# Side-chain substitutions in a minibinder against an Immunity protein 35 domain

The target was an Immunity protein 35 domain-containing protein from Stappiaceae, and the sequence used may cover only one domain of it.

Target sequence: MVLISTDEARSIAQQQIDRWNLEHRLQAERLDINWIEISLYQAPIAEGSYGWVFAYQSVDYLKSGHFSDMLAGNAPLLVERTSGKLITLGTAYSVETYIENLEKRGDPYSFDDSAS

Starting minibinder, 93 residues: SREELRERVEAYVLAVLPGEEIELGEEQLELFIRLVENRFGVEISLEEVEETVREYIEENDLDESDRLDEEGRAIRLRKEGWAEVMARVVLRK

Predicted complex (target, then binder):
Amino acid sequence: MVLISTDEARSIAQQQIDRWNLEHRLQAERLDINWIEISLYQAPIAEGSYGWVFAYQSVDYLKSGHFSDMLAGNAPLLVERTSGKLITLGTAYSVETYIENLEKRGDPYSFDDSAS
Amino acid sequence: SREELRERVEAYVLAVLPGEEIELGEEQLELFIRLVENRFGVEISLEEVEETVREYIEENDLDESDRLDEEGRAIRLRKEGWAEVMARVVLRK
């Protein structure tokens, strides 16, 4: 078991952003198109005993505020405090719902199913 | 040409959707549709996208229960799937 710091958690999330930016840039070069650079927000949007949740968006939107510069489907990244495991959340439910699932059932995607 | 348009739509979708598996809930699907409408100057209804998604799922022998979440009102495809779906929708205009 490893307890990580906020700085370590942000670094883990940043590594995922760096991988996506590299992949997206290489794909754009192959297709001869412009790519959309991604950046983390400075602070996590949620934090607790479970860990941290980081949001991200296109660099252009962060500068302009115009909807036309937005990413879609940019589900937040959760970093677990005890493991450093990175989990991409979804966009179908609130962040709070995914956190509740994690805290109650150990998995952000494990919903309370009364039929089980 | 139609081939050039298809390629441009697919490339745009691949650029605007981060990650490999993309789940779009209701709000994010609406945003995604508006982005494509704005980029290509077309009008796209939710119904057109949903119909095309179901065609895509069937054509590729995907599991509908894994791809459609009625409780969350969400659709999940690989980003390449989204690119094919939206290119088809735009080309039908």

The site spanned the target helix bearing W20 and Q27, the loop around I33 and I36, the stretch from F67 to N74, and the region around T91 and Y98. All structures and binding outcomes below are in silico predictions, not measurements. Each candidate was built on and compared with the working design, the best one up to that point. Substitutions always refer to the binder.

## 1. V16I/G25I

Binder V16, in the first helix, lay against target L71 and shared a backbone hydrogen bond with A72. The backbone of loop residue G25 bonded to target T91. Predicted binding was weaker for this candidate.

I16 kept the backbone bond but lost the L71 contact. I25 touched target A92 instead of bonding to T91, and binder E23 lost hydrogen bonds to target T91, A92 and Y98. A branched side chain in place of glycine may have displaced this polar patch.

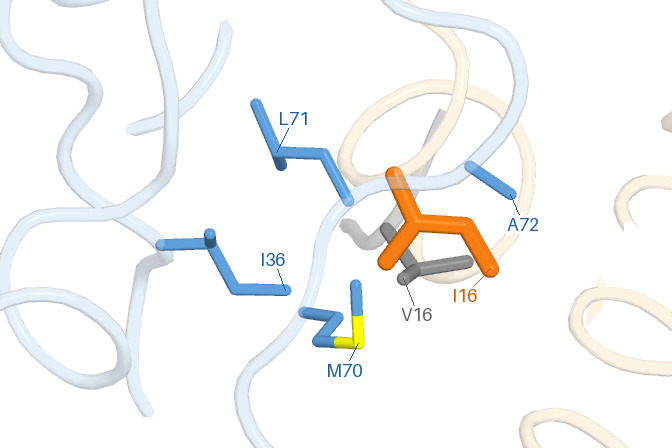
V16I beside target I36, M70, L71 and A72, with the old side chain gray, the new one orange and target residues blue. The close-ups each come from a single predicted structure, whose polar contacts are dashed; the text follows the consensus of the predictions, so the two can differ.

## 2. A11R/L35Q

Binder A11, in the first helix, rested on target L31 and I33, while L35, in the second, met F67 and S68. The candidate was expected to be a much weaker binder.

No reliable bound arrangement emerged, so new contacts could not be assigned. Both substitutions put polar groups against largely nonpolar surface, a plausible cause.

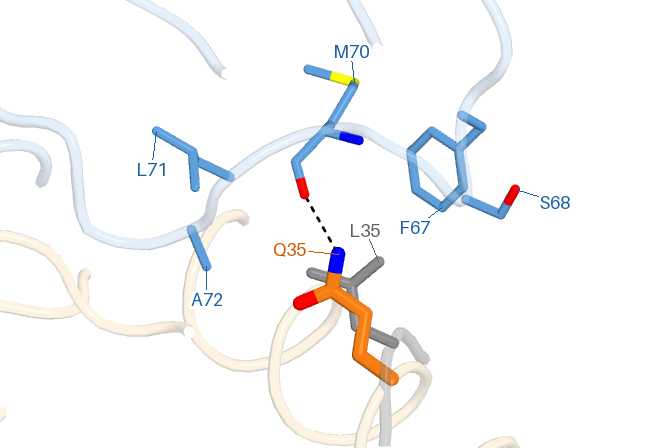
L35Q with target F67, S68, M70, L71 and A72.

## 3. V16Q/E70P

Binder V16 contacted target L71 and A72, whereas loop residue E70 had no consistent partner. With both replaced, predicted binding was weaker.

Q16 reached target I36 and bonded to the M70 backbone, but gave up the L71 packing and the A72 backbone bond. P70 stayed off the target. Both replacements of V16 thus lost L71, suggesting that valine fitted well, although neither was tested alone.

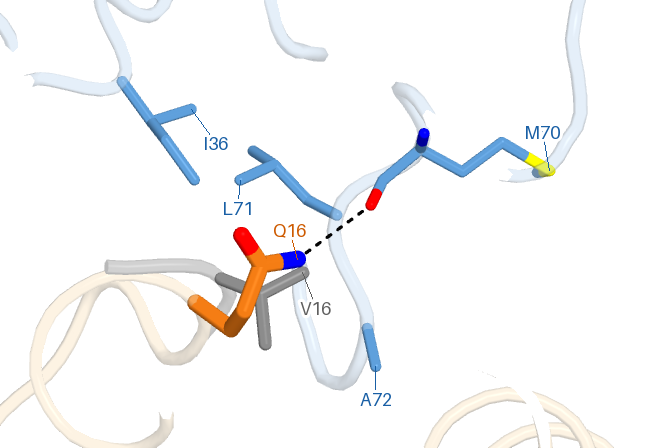
V16Q with target I36, M70, L71 and A72.

## 4. L31P/D69V

Binder L31, in the second helix, sat on target M70 and A72, and loop residue D69 hydrogen-bonded to target Y93. Predicted binding became far weaker.

P31 only grazed target F67, V69 made no lasting contact, and binder G72 lost its backbone bond to Y93. Proline probably disturbed the helix while removing nonpolar packing, and valine could not replace the carboxylate's hydrogen bond.

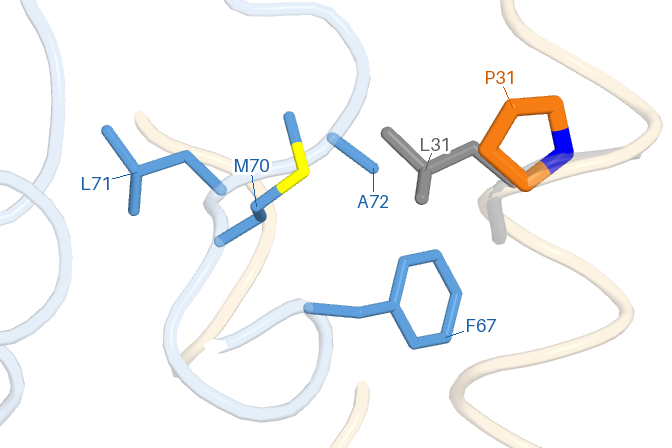
L31P with target F67, M70, L71 and A72.

## 5. G19P/E23D

Binder loop residue G19 only brushed target W20. Binder E23, in the first strand, bonded to target T91, A92 and Y98. This candidate was expected to be a stronger binder and became the working design.

P19 packed against target W20 and H24. D23 retained just the bond from its backbone to T91, while binder K79 gained a hydrogen bond to target Q27. Proline may have stiffened the loop and offered the tryptophan a nonpolar face, but its effect was not separated from that of D23.

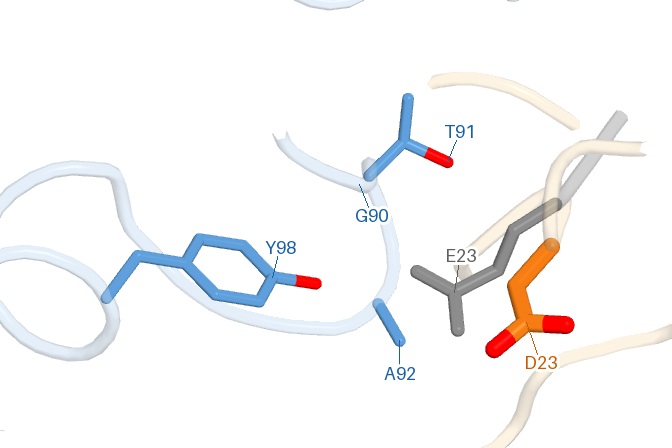
E23D with target G90, T91, A92 and Y98.

## 6. A15M/G72R

Binder A15, in the first helix, touched target I36, and loop residue G72 made only glancing contact with target A92 and Y93. Predicted binding was stronger, and both substitutions were carried forward.

M15 extended across target H24, W35 and I36, and R72 lay against Y93. Binder A11 shifted from target I33 to Q27, and binder Y12 gained I36. Both longer side chains probably covered surface that alanine and glycine could not reach.

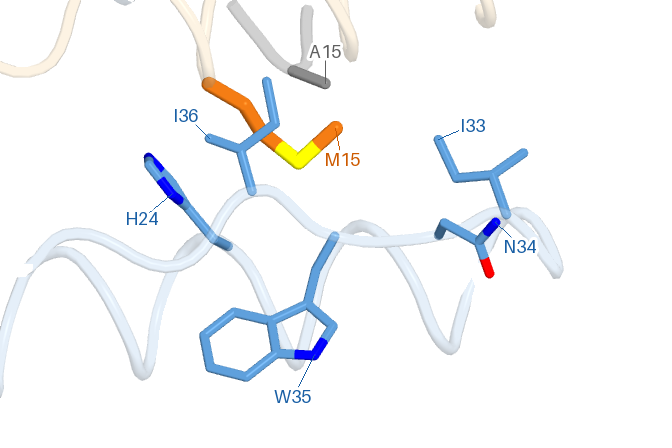
A15M with target H24, I33, N34, W35 and I36.

## 7. L17A/E21I

Binder loop residue L17 leaned on target A72, while E21, in the first strand, had no stable target contact. The result was much weaker predicted binding.

A17 scarcely reached A72, and I21 found no partner. Between them, binder P18 lost its hold on target W20 and I38. Either substitution might have altered the loop's shape.

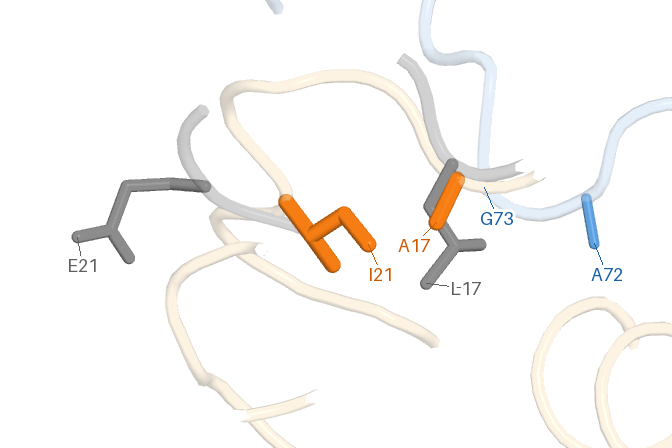
L17A/E21I with target A72 and G73.

## 8. P19E/L24H

Binder P19 now lay on target W20 and T88, and strand residue L24 lightly touched target G73, T91 and A92. The candidate was expected to be a weaker binder.

E19 still met W20 and added hydrogen bonds to target Y56 and the A75 backbone, while H24 touched A72. However, binder A11, Y12 and M15 each lost a contact. The new bonds may not have repaid the loss of proline's rigidity or the cost of stripping water from a charged group.

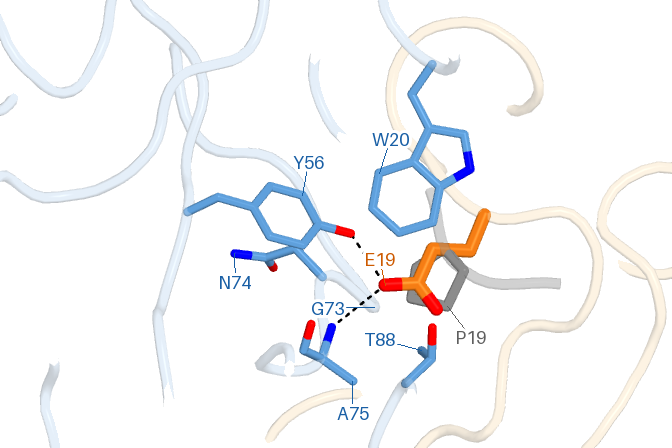
P19E with target W20, Y56, G73, N74, A75 and T88.

## 9. D23E/R76A

In the working design, binder D23 hydrogen-bonded to target Y98, Y109 and the T91 and A92 backbones. Binder R76, in the second strand, also lay against Y109. Substituting both gave weaker predicted binding.

E23 kept only its backbone's bond to T91 and contact with A92, and A76 no longer reached the target. Glutamate had bonded well here in the starting design, so the preference for aspartate probably depended on its surroundings, perhaps including R76.

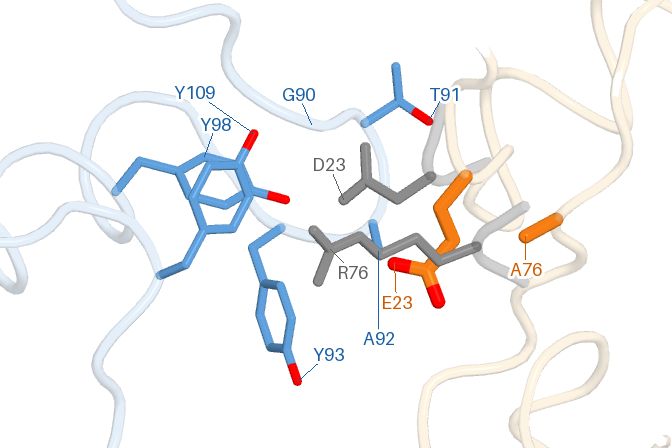
D23E/R76A with target G90, T91, A92, Y93, Y98 and Y109.

## 10. R8K/L17A

Binder R8, in the first helix, had no persistent target contact, and L17 rested on target A72. Predicted binding was essentially unchanged, and the working design was retained.

K8 also stayed clear of the target, and A17 again hardly met A72. The leucine therefore seemed dispensable, which pointed to E21I, alone or combined with L17A, as the source of the large loss in candidate 7.

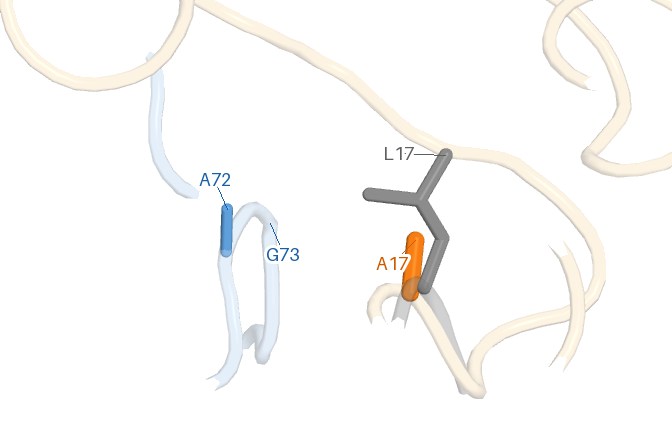
L17A with target A72 and G73.

## 11. E7D/P18W

Binder E7, in the first helix, touched target L31. Loop residue P18 nestled among target W20, I38 and L71, with its backbone bonded to W20. This pair was expected to make a far weaker binder.

D7 lost L31. W18 kept the proline's neighbors and added target H24 and I36, but the W20 hydrogen bond disappeared, as did contacts from binder A11, Y12 and M15. The bulky ring may have pushed the first helix out of position.

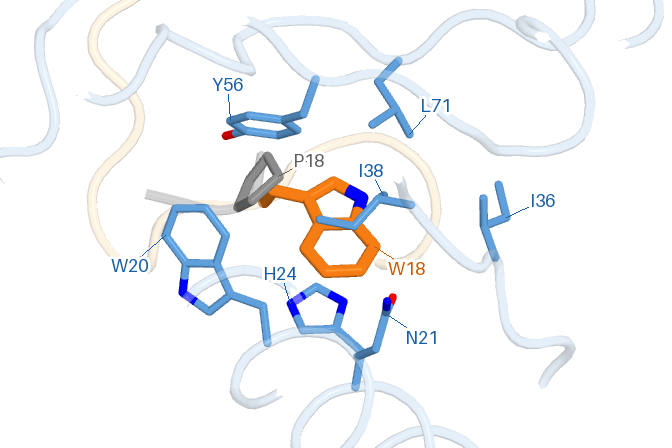
P18W with target W20, N21, H24, I36, I38, Y56 and L71.

## 12. E7M/M15V

Binder E7 met target L31, and M15 spanned target H24, W35 and I36. Weaker binding was predicted for the candidate.

M7 made no regular contact. V15 touched target I33 and I36 but not H24 or W35. Together with candidate 6, this suggested that position 15 benefited from length as well as nonpolar character.

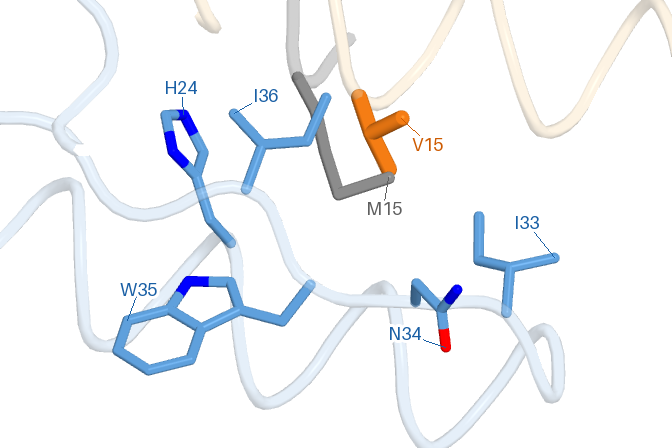
M15V with target H24, I33, N34, W35 and I36.

## 13. G25I/R76F

Binder G25 now only skimmed target A92, while R76 lay along target Y109. Predicted binding was markedly weaker.

I25 pressed on target T91 and A92, and F76 contacted A92 instead of Y109. Farther away, binder P18 lost its bond to target W20. Crowding near A92 may have shifted the binder, consistent with the earlier candidate carrying G25I.

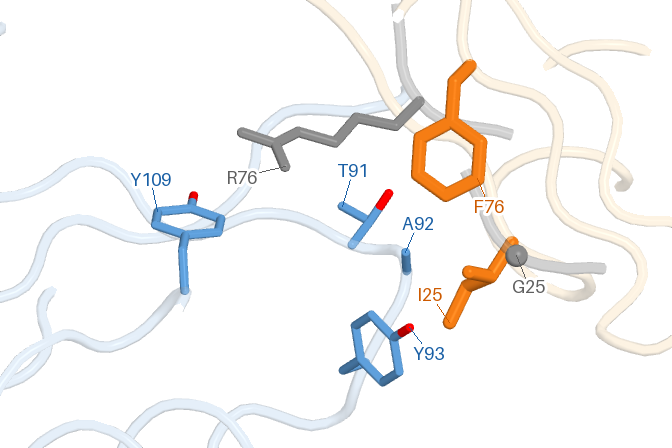
G25I/R76F with target T91, A92, Y93 and Y109.

## 14. E7W/D23W

Binder E7 contacted target L31, and D23 held the polar network around target T91, A92, Y98 and Y109. With tryptophan at both positions, the candidate was expected to be a weaker binder.

W7 covered target L31 and I33, but W23 bonded to T91 only through its backbone. An indole cannot accept hydrogen bonds as a carboxylate does, and that loss probably outweighed any added packing.

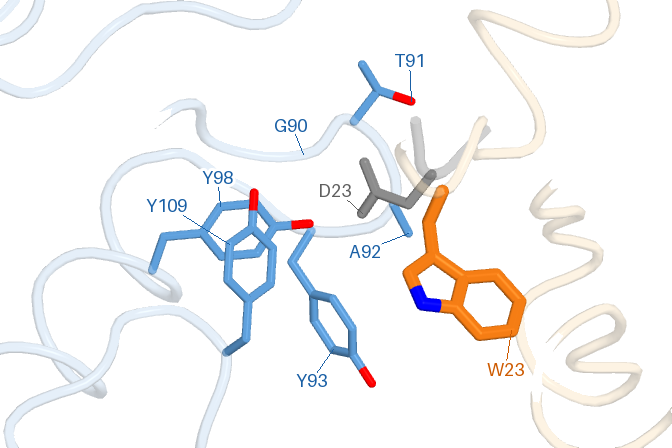
D23W with target G90, T91, A92, Y93, Y98 and Y109.

## 15. E7V/L31F

Binder E7 touched target L31, while the binder's own L31 sat on target M70 and A72. Predicted binding came out weaker.

V7 lost its contact, whereas F31 kept both partners and added target F67. Binder A11, Y12 and M15 each lost a contact, but it was unclear which substitution was responsible.

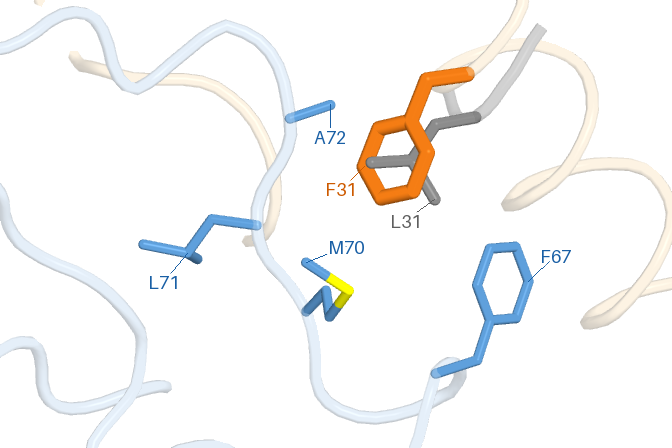
L31F with target F67, M70, L71 and A72.

## 16. E7D/A11E

Binder E7 and A11, a helical turn apart, contacted target L31 and Q27, respectively. The candidate was expected to be a weaker binder.

D7 again lost L31, and E11 lay against target I33. Binder M15 lost target H24 and W35, and Y12 lost I36. A larger, charged residue beside nonpolar I33 may have unsettled the helix's placement.

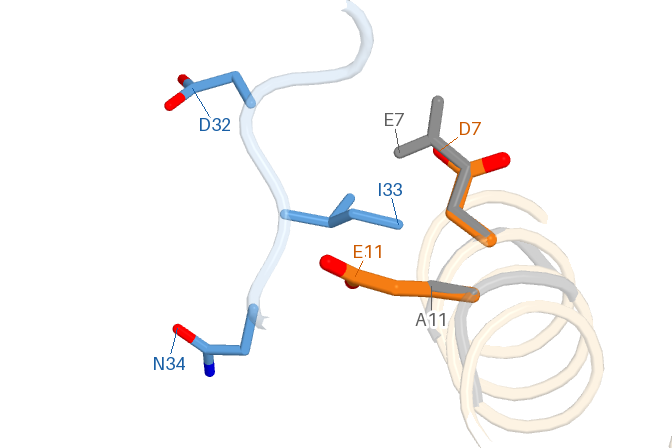
A11E/E7D with target D32, I33 and N34, the old binder overlaid on the new pose.

## Final design and target preferences

The best design overall was candidate 6, carrying A15M/G19P/E23D/G72R. Its predicted binding was stronger than that of the starting design, and its interface was modelled with confidence.

Final sequence: SREELRERVEAYVLMVLPPEEIDLGEEQLELFIRLVENRFGVEISLEEVEETVREYIEENDLDESDRLDEERRAIRLRKEGWAEVMARVVLRK

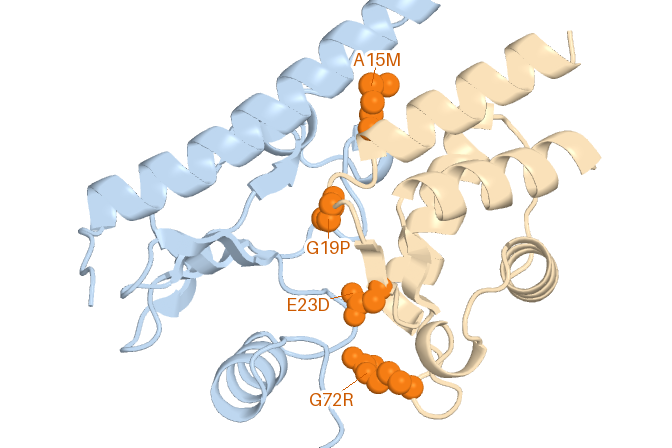
The final complex, with the target pale blue, the binder pale orange and side chains that differ from the start as orange spheres.

Because substitutions came in pairs, single-position preferences remained inferences. The predictions favored closely fitted nonpolar binder residues across much of the site: a small A11, a long M15 reaching target H24, W35 and I36, and V16 on target L71 and A72. They also favored compact prolines at 18 and 19 against target W20, and leucines at 31 and 35 along target F67 to A72.

Around target T91 to Y109, the predictions favored a short carboxylate at binder position 23 and glycine at 25, with D69 and R72 on target Y93 and R76 on Y109. Binder E7 and E21 were best retained, while positions 8 and 17 tolerated the changes made in candidate 10.

They disfavored charge at binder positions 11 and 19, glutamine at 16 or 35, proline within the second helix, and bulk at 18, 23 or 25. Extra contacts at one position generally did not improve predicted binding when the first helix or the aspartate network lost theirs.